The starting design is an antibody Fv, made of the variable domains of a heavy chain (HC) and a light chain (LC), set against a DUF4248 domain-containing protein from Porphyromonadaceae. The effects described here, like the structures, come from computation and not from experiment.

Target sequence: MRTMKTPTQASCEVPPLEFRAYAVKELATLYFPHCEPGYAGRCLRRLIRRDPELLRQLQERGYRTRAHYLPPVAVQVLLEHLGTPQDFYEILRKS

Starting design: VH: QVQLKESGPGLVAPSQSLSITCTVSGLDLNYIALNWVRQPPGKGLEWLGMIGLFGDTDYNSTLKSRLSISKDNSKSQIFLKMNSLQTIDDARYYCVRLGDNFGTDMYWGQGTLVTVSA VL: QAVVTQESALTTSPGETVTLTCRSSTGAVTTSNYANWVQEKPDHLFTGLIGATSNRNPGVPARFSGSLIGDKAALTITGAQTEDEAIYFCALYYSDVWVFGGGTKLTVL

Structure prediction before any mutation:
């Protein structure tokens, strides 16, 4: 397994999600903790846009393309689809 | 130790293309975005563009038609290509990690000087 | 494209507090502009000081602080030292692009 050796990257732990509403920006920084915050938001929206089934399920729960927030049920859909931020980070690290 | 090291041609003839390579150590390009910035002699800094985690790019709007940024994650390298160079493009070119949510991991390379001369 | 404006030059003395500012042509600077501050010393030595408005990079002396003051981003040096003589650039983020200010030459006499 390849490990990053900088203290700020290699040792970063991604906090777990709570069952609550989240700002889209807040979720983005959890899923992409080492990106500039504006770019992190674009990364998350890109993942949603490129996954038609995820987008459809989120839209059924009130997501719109310009939404600033996801309600708890939409956050749950994201969690089921991408995994926790920690799970997702592990997938990115391995690719 | 994080290091960003630019390597370029030094001298380029007018109307020719510039290619610069940034070799990255201590950071994994799968997790980060990196930026290209230049500084003309005796002048300030100009942001040129960014390449993200997925190979997606953003460019300075005034230069966009002449710029191409790409990367090779397996070699830990990002690349800047600029077409149709003129003397106004004389500068020191840098690859840069700008500040993130944690206020850390801001890194600058030493830069590589590019001179456009006949 | 947005224009980012900084004082062209400032003079201070050792031990004094000095504040450099960074203004946006589009309106008030907010935390969504993720202001960065960078120091340039001879020969083309760039050191990142502050990211995301106020977050000090590791190893940067505590006398450097970042904030928002009024409509501007600000870099404050509390107790300036002679080695702080340098050019200071700010950069502001605008959705998908960064824009640098023109730089402030700080002289410490």

Residues are numbered sequentially along each chain, not by an antibody numbering scheme. Binder residues carry the prefix HC or LC, and residues without one belong to the target.

The Fv sits over a target loop running from Phe32 to Glu36 and the helix that follows it. HC Ala33, HC Met50, HC Leu53 and HC Asp56 gather around Tyr39, while HC Phe54 rests against Cys43 and Arg46. Salt bridges join HC Asp56 to Arg46 and HC Asp58 to Arg42. In CDR-H1, HC Tyr31 reaches Met4, Leu92 and Arg93, and CDR-H3 meets Thr8, Cys12, Thr29, Pro33 and His34. On the light chain, LC Trp98, LC Tyr34 and LC Tyr93 cover Glu36, Pro37 and Gly38, respectively. This design is the current lead at the outset, and each mutant is built on, and compared with, the lead of the moment.

The first mutant has valine in place of HC Leu53 and is predicted to bind more weakly. The leucine, in CDR-H2, lies against Cys35 and Tyr39, and its backbone hydrogen-bonds to Tyr39. Valine is also hydrophobic but is one carbon shorter, so it may fail to fill this space. The mutant yields no reliable pose in which to check that idea, and leucine stays.

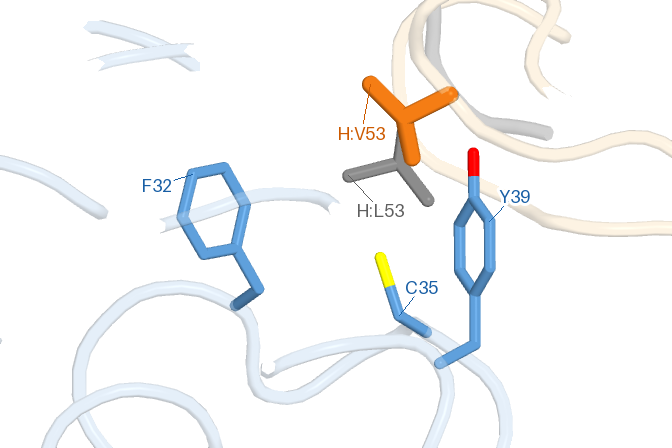
Valine in place of HC Leu53 near Phe32, Cys35 and Tyr39, with the old side chain in gray, the new one in orange and target residues in blue. The close-ups each come from a single predicted structure, whose polar contacts are dashed; the text counts only contacts that most of the models share.

Asparagine in place of HC Ile32 is predicted to stabilize the complex. The isoleucine in CDR-H1 only grazes His34, whereas asparagine packs against it. The pose shifts: HC Arg97 trades its hydrogen bond with the His34 backbone for one with the side chain, and the salt bridge from HC Asp56 to Arg46 is lost. A polar amide plausibly suits the neighborhood of a histidine better than a branched hydrocarbon does, though the shift may also contribute. This mutant becomes the current lead.

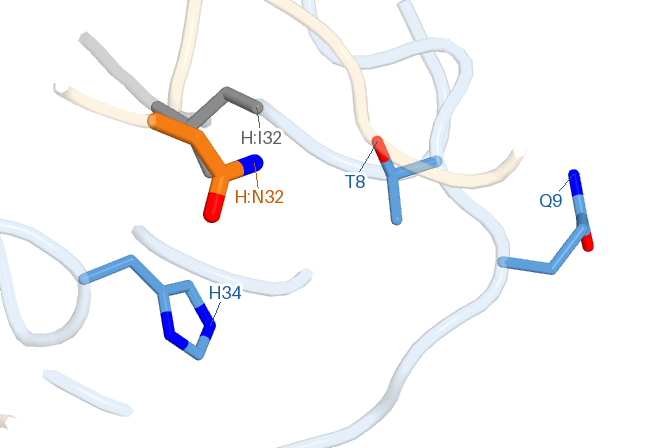
Asparagine in place of HC Ile32, shown with Thr8, Gln9 and His34.

Leucine in place of HC Phe54, together with proline in place of HC Asp100, is predicted to weaken binding. Leucine keeps the contact with Arg46 but no longer reaches Cys43. Proline settles against Cys35 and Glu36, where the aspartate made only glancing contact with the loop. As the pose moves, HC Asp56 regains Arg46, and HC Asn101 and HC Thr104 bond to the Pro33 backbone. However, the hydrogen bonds from HC Asp56 to Tyr39 and HC Arg97 to His34 disappear, as does the packing of HC Phe102 on Pro33. Either the smaller side chain or a stiffened CDR-H3 could be responsible, and neither substitution is kept.

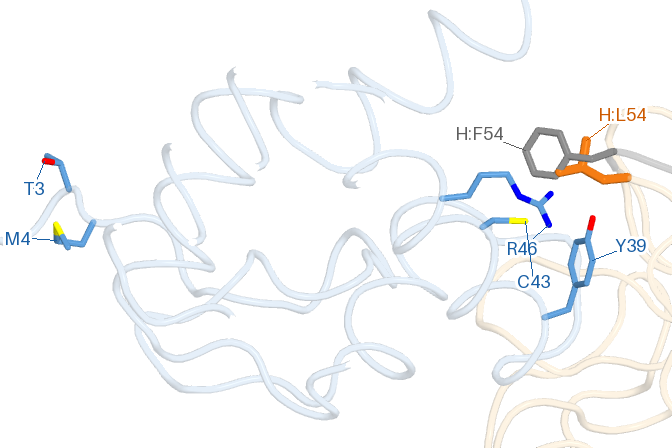
Leucine in place of HC Phe54, shown with Thr3, Met4, Tyr39, Cys43 and Arg46.

With serine in place of HC Asp58, the binder is predicted to bind much more weakly, and it has no dependable pose. The aspartate forms a salt bridge with Arg42. Serine is shorter and uncharged, so the likely cost is the loss of this charge pair. Aspartate is retained.

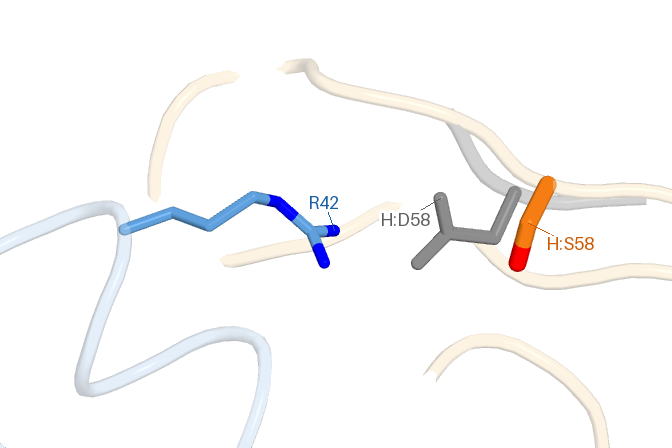
Serine in place of HC Asp58 beside Arg42, with the mutant laid onto the earlier design's pose.

Another mutant combines glutamine in place of HC Asp58 with tyrosine in place of HC Asn101, and it is predicted to destabilize the complex severely. Its pose is uncertain. Glutamine can form hydrogen bonds but, like serine, offers Arg42 no negative charge, which could account for the result. Yet the tyrosine also adds a large ring where asparagine just brushes Thr29, and its share cannot be separated. The current lead stands.

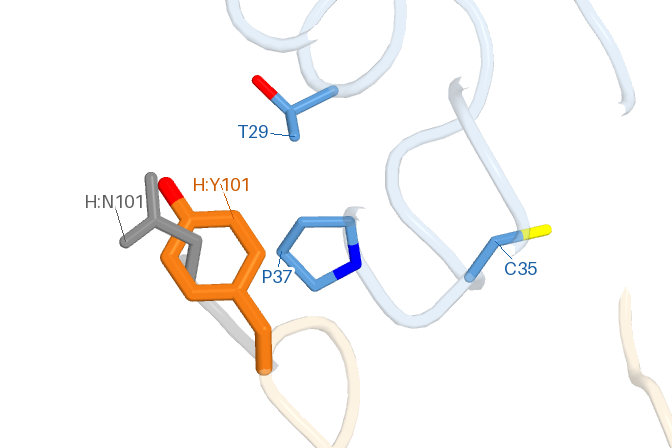
Tyrosine in place of HC Asn101, shown with Thr29, Cys35 and Pro37.

Aspartate in place of HC Gly52 is predicted to bind far more weakly and is discarded. The glycine makes only slight contact with Tyr39, but it lies among the CDR-H2 residues that surround that ring. No trustworthy pose emerges for the mutant. Although Arg42 is nearby, a carboxylate here may crowd the tyrosine or disturb the antibody loop.

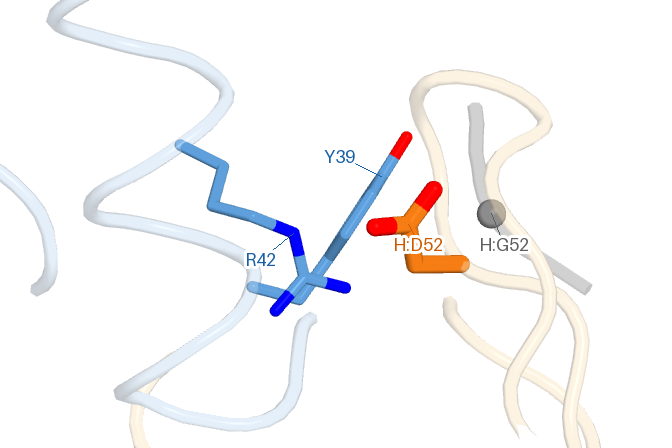
Aspartate in place of HC Gly52 near Tyr39 and Arg42, with the mutant laid onto the earlier design's pose.

For leucine in place of HC Gly52, the prediction is likewise much weaker binding, again without a settled pose. Since a charged and a hydrophobic side chain fare alike, the difficulty is probably having a side chain at all. Glycine may leave room for Tyr39 or permit a backbone conformation that other residues resist, and it remains in the current lead.

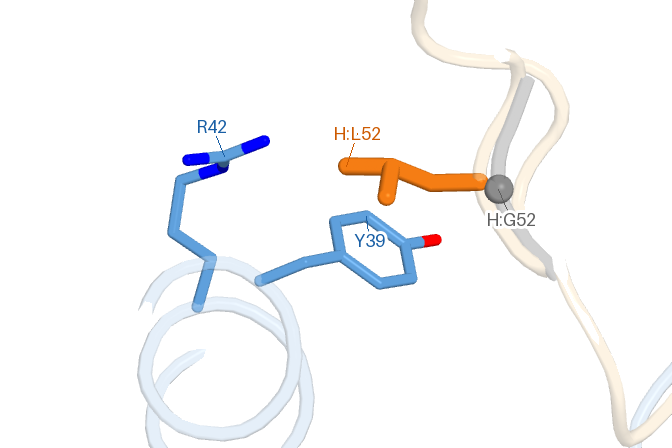
Leucine in place of HC Gly52 near Tyr39 and Arg42, with the mutant laid onto the earlier design's pose.

Pairing aspartate in place of HC Asn32 with glutamine in place of LC Tyr93 is predicted to destabilize the complex greatly. In the current lead, the asparagine packs against His34, while the tyrosine spreads over Glu36, Pro37 and Gly38 and hydrogen-bonds to the Gly38 backbone. The mutant introduces a charge at one site and removes a broad aromatic surface at the other. It cannot be placed with confidence, either change might be the cause, and both are dropped.

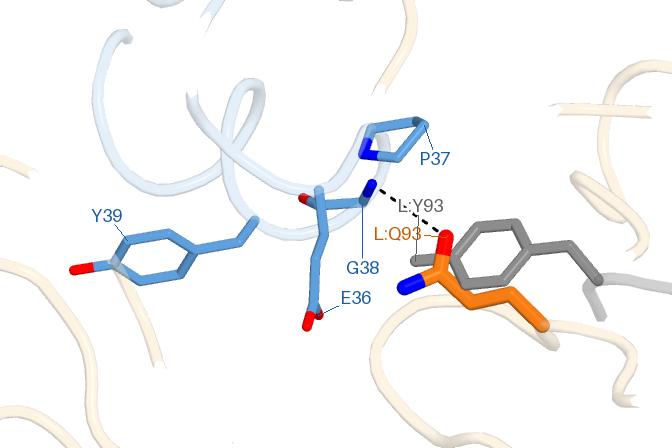
Glutamine in place of LC Tyr93, shown with Glu36, Pro37, Gly38 and Tyr39.

A mutant carrying isoleucine in place of HC Thr104 and phenylalanine in place of LC Tyr34 is predicted to bind much more weakly and is set aside. The threonine scarcely contacts His34, and the tyrosine packs against Pro37, which phenylalanine could in principle also do. Each substitution removes a hydroxyl group, but neither hydroxyl has an evident hydrogen bond to the target. With no reliable mutant pose, the contacts do not explain so large a loss.

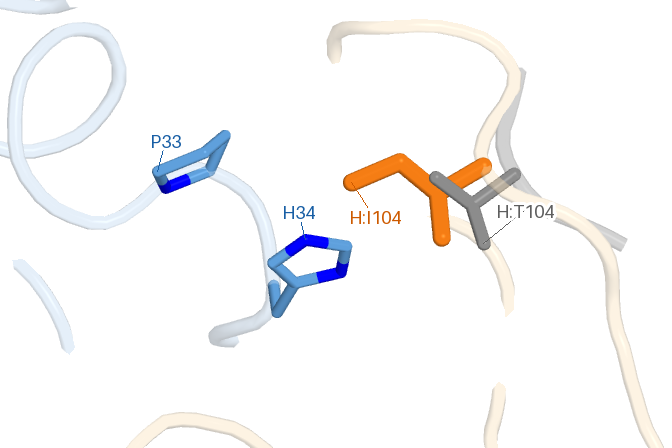
Isoleucine in place of HC Thr104, shown with Pro33 and His34.

Asparagine in place of HC Asp28 leaves predicted binding about the same. The aspartate is only marginally in contact with Thr8, and the asparagine just as marginally with Arg93 and Ser95. Nearby, HC Gly26, HC Leu27 and HC Asn32 pick up contacts with Gln9, to no clear benefit. The charge seems to matter little in this arrangement, and the current lead keeps its aspartate.

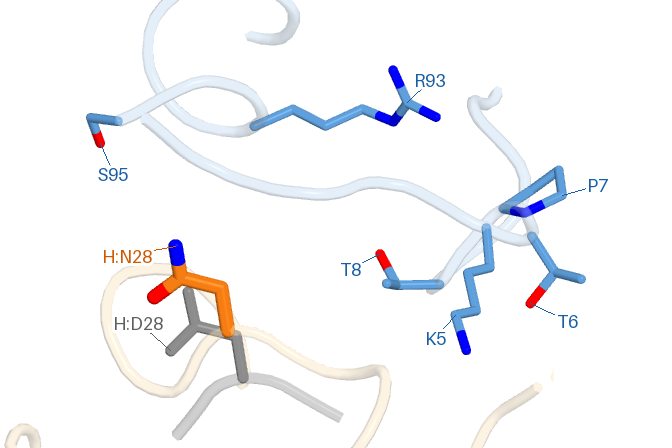
Asparagine in place of HC Asp28, shown with Lys5, Thr6, Pro7, Thr8, Arg93 and Ser95.

Valine in place of HC Tyr31 is predicted to bind much more tightly. In the current lead, the tyrosine lies between Pro33 and His34 of the loop and Tyr89 and Leu92 of the C-terminal helix. Valine gives up the loop contacts, keeps Tyr89 and Leu92, and adds Arg93, which HC Asp28 now packs against too. A compact hydrophobic side chain probably lets CDR-H1 sit closer to the helix than the bulky ring allows. This mutant takes over as the current lead.

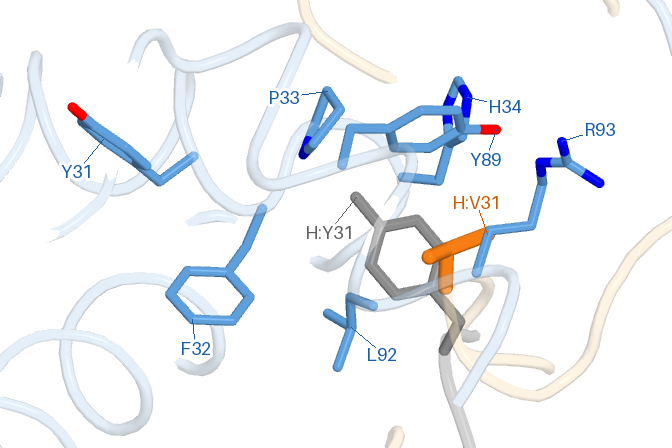
Valine in place of HC Tyr31, shown with the target's Tyr31, Phe32, Pro33, His34, Tyr89, Leu92 and Arg93.

Tyrosine in place of HC Gly99, made along with histidine in place of HC Phe102, is predicted to stabilize the complex. The glycine has no lasting contact with the target, whereas tyrosine lies across Cys35, Glu36 and Pro37. Histidine gives up the phenylalanine's packing on Pro15 and Leu30 and only skims Pro33. Meanwhile, HC Val31 gains contact with His34 and HC Asn101 with Pro33. The new aromatic surface is an appealing explanation, but the substitutions are not tested separately. Both pass into the current lead.

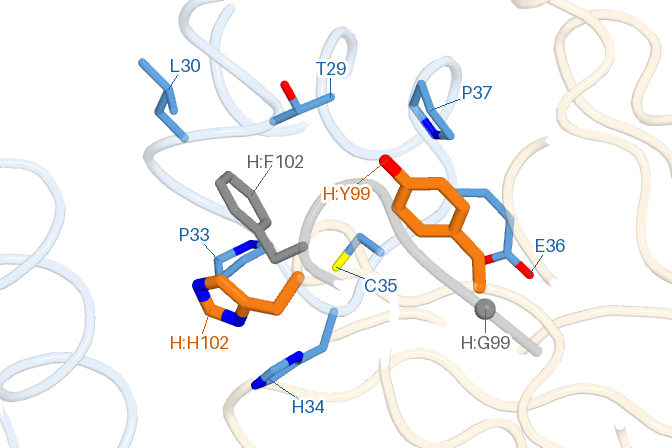
Histidine in place of HC Phe102 and tyrosine in place of HC Gly99, shown with Thr29, Leu30 and the stretch from Pro33 to Pro37.

Predicted binding hardly changes with isoleucine in place of HC Leu53. Like leucine, it packs against Phe32 and Cys35 and keeps the backbone hydrogen bond to Tyr39. HC Phe54 adds contacts with Phe32 and Tyr39, and HC Asp56 recovers its salt bridge to Arg46, without a net gain. Isoleucine shares valine's branching but leucine's size, which suggests that the earlier valine mutant lacked volume. Leucine is kept.

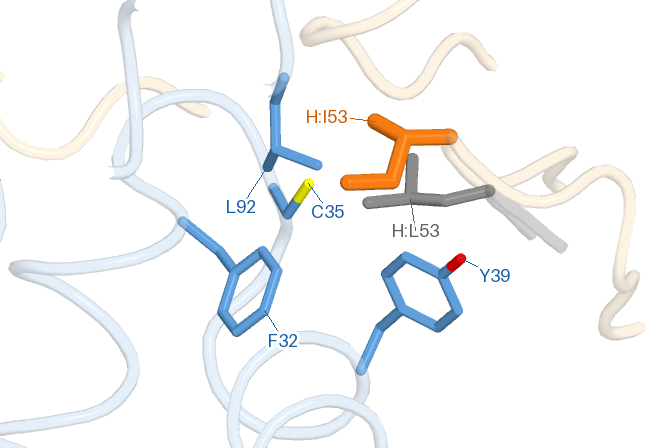
Isoleucine in place of HC Leu53, shown with Phe32, Cys35, Tyr39 and Leu92.

Tryptophan in place of LC Asp96 has no appreciable effect on the predicted stability of the complex. The aspartate sits at the fringe of Arg42, while the indole ring packs against Gly38, Tyr39 and Arg42. LC Tyr93 gains a hydrogen bond to the Tyr39 backbone but loses its packing on Pro37. These changes may offset one another, so that a larger contact surface brings no advantage. The substitution is not carried forward.

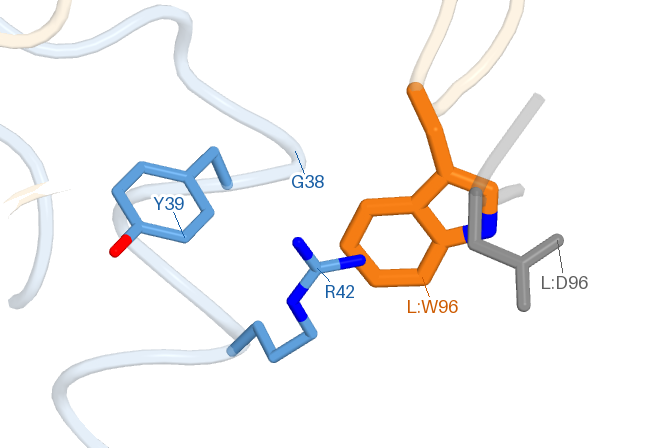
Tryptophan in place of LC Asp96, shown with Gly38, Tyr39 and Arg42.

Arginine in place of HC Leu98 is predicted to destabilize the complex. The leucine lies at the edge of Glu36, but arginine forms no salt bridge there, nor any persistent target contact. Although HC Arg97 now packs against His34, HC Ala33 loses its backbone hydrogen bond to that residue, and both HC Ala33 and HC Tyr99 lose Cys35. The leucine, which stays, probably helps hold its neighbors in position against the target loop.

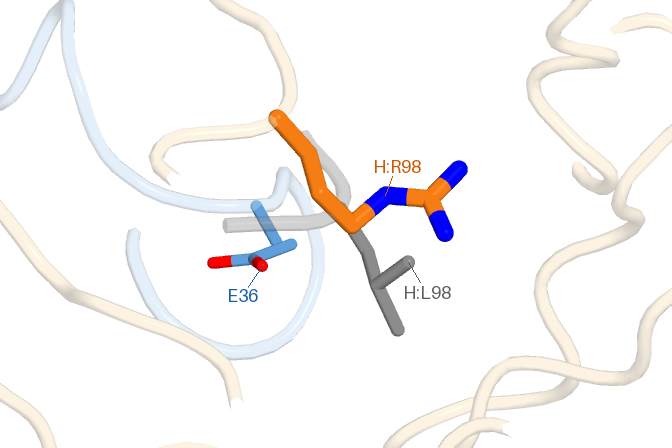
Arginine in place of HC Leu98, shown with Glu36.

Much weaker binding is predicted for the mutant with leucine in place of HC Met50 and aspartate in place of HC Tyr99. Methionine packs against Tyr39, but in the shifted pose leucine meets Glu36 instead. The aspartate keeps none of the tyrosine's packing from Cys35 to Pro37, and it may be repelled by Glu36. HC Val31 and HC Asp100 also lose His34, and HC Asn101 loses its backbone hydrogen bond to Pro33. Both substitutions could contribute, and the current lead is unchanged.

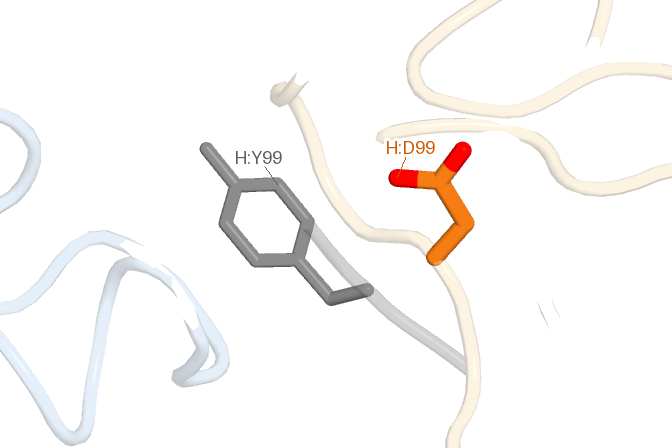
Aspartate in place of HC Tyr99, with the old binder laid onto the new pose and no target residue close enough to be drawn.

Serine in place of HC Asn35 is predicted to bind about as tightly as the current lead. The asparagine hydrogen-bonds to Glu36, which the shorter serine hardly reaches. That bond apparently contributes little, perhaps because LC Trp98 also offers Glu36 a hydrogen bond. Asparagine remains.

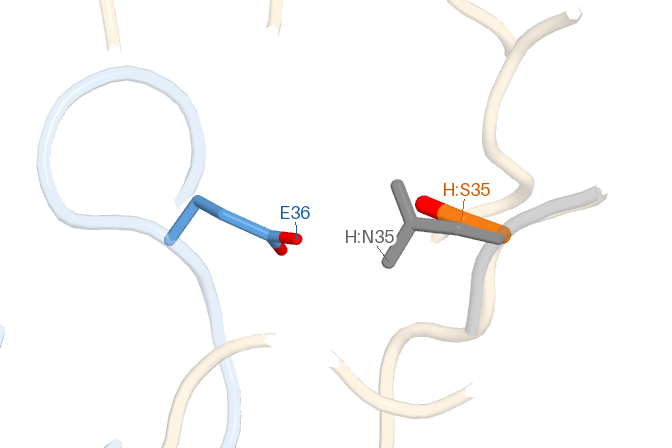
Serine in place of HC Asn35 beside Glu36, with the old binder laid onto the new pose.

Leucine in place of HC Asp28, combined with aspartate in place of HC Tyr99, is predicted to destabilize the complex sharply and is not adopted. In the current lead, HC Asp28 forms a salt bridge with Arg93, and leucine preserves only the packing. The aspartate in CDR-H3 again finds no steady partner. HC Asn101 loses Pro33 and HC Asn30 loses its packing on Arg93, while new CDR-H1 contacts with Gln9 and Ser95 fail to compensate. Both mutants with HC Asp99 fare much worse, which points to the tyrosine's importance, although each carries a second substitution.

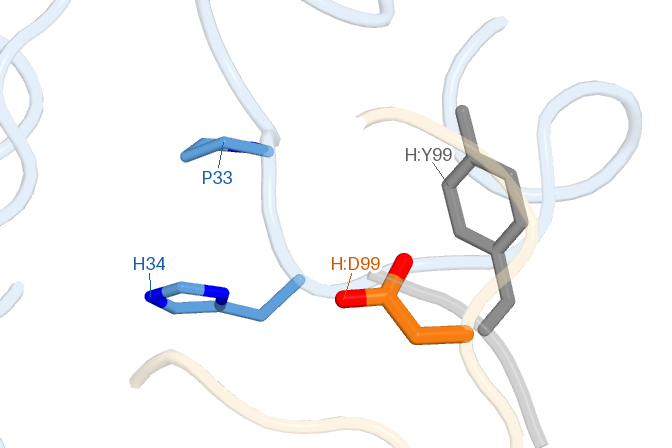
Aspartate in place of HC Tyr99 near Pro33 and His34, with the old binder laid onto the new pose.

The best design overall is therefore the one with valine in place of HC Tyr31, asparagine in place of HC Ile32, tyrosine in place of HC Gly99 and histidine in place of HC Phe102. It is predicted to bind much more tightly than the starting design, and its interface is modelled with confidence.

Final design: VH: QVQLKESGPGLVAPSQSLSITCTVSGLDLNVNALNWVRQPPGKGLEWLGMIGLFGDTDYNSTLKSRLSISKDNSKSQIFLKMNSLQTIDDARYYCVRLYDNHGTDMYWGQGTLVTVSA VL: QAVVTQESALTTSPGETVTLTCRSSTGAVTTSNYANWVQEKPDHLFTGLIGATSNRNPGVPARFSGSLIGDKAALTITGAQTEDEAIYFCALYYSDVWVFGGGTKLTVL

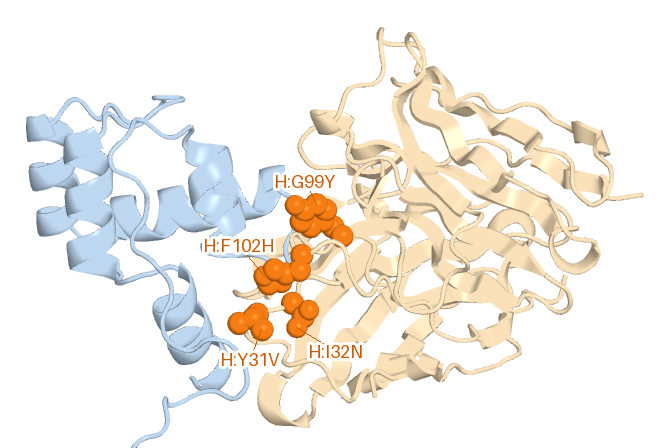
The whole final complex, with the target in pale blue, the binder in pale orange and the side chains that differ from the start as orange spheres.

For this target, the predictions favor a binder that closely follows the stretch from Pro33 to Tyr39. That means polar HC Asn32 beside His34, backbone hydrogen bonds from HC Ala33 and HC Asn101, and probably aromatic cover for Cys35 through Gly38 from HC Tyr99, LC Tyr93, LC Tyr34 and LC Trp98. Around Tyr39, they favor glycine at HC position 52 and a hydrophobic residue the size of leucine or isoleucine at HC position 53. Arg42 appears to need the negative charge of HC Asp58, and the patch formed by Tyr89, Leu92 and Arg93 prefers compact valine to tyrosine at HC position 31.

The predictions argue against adding a side chain at HC position 52, shortening HC Leu53, neutralizing HC Asp58, or putting arginine at HC position 98 and, less certainly, aspartate at HC position 99. Serine at HC position 35 and tryptophan at LC position 96 are tolerated, but neither improves predicted binding.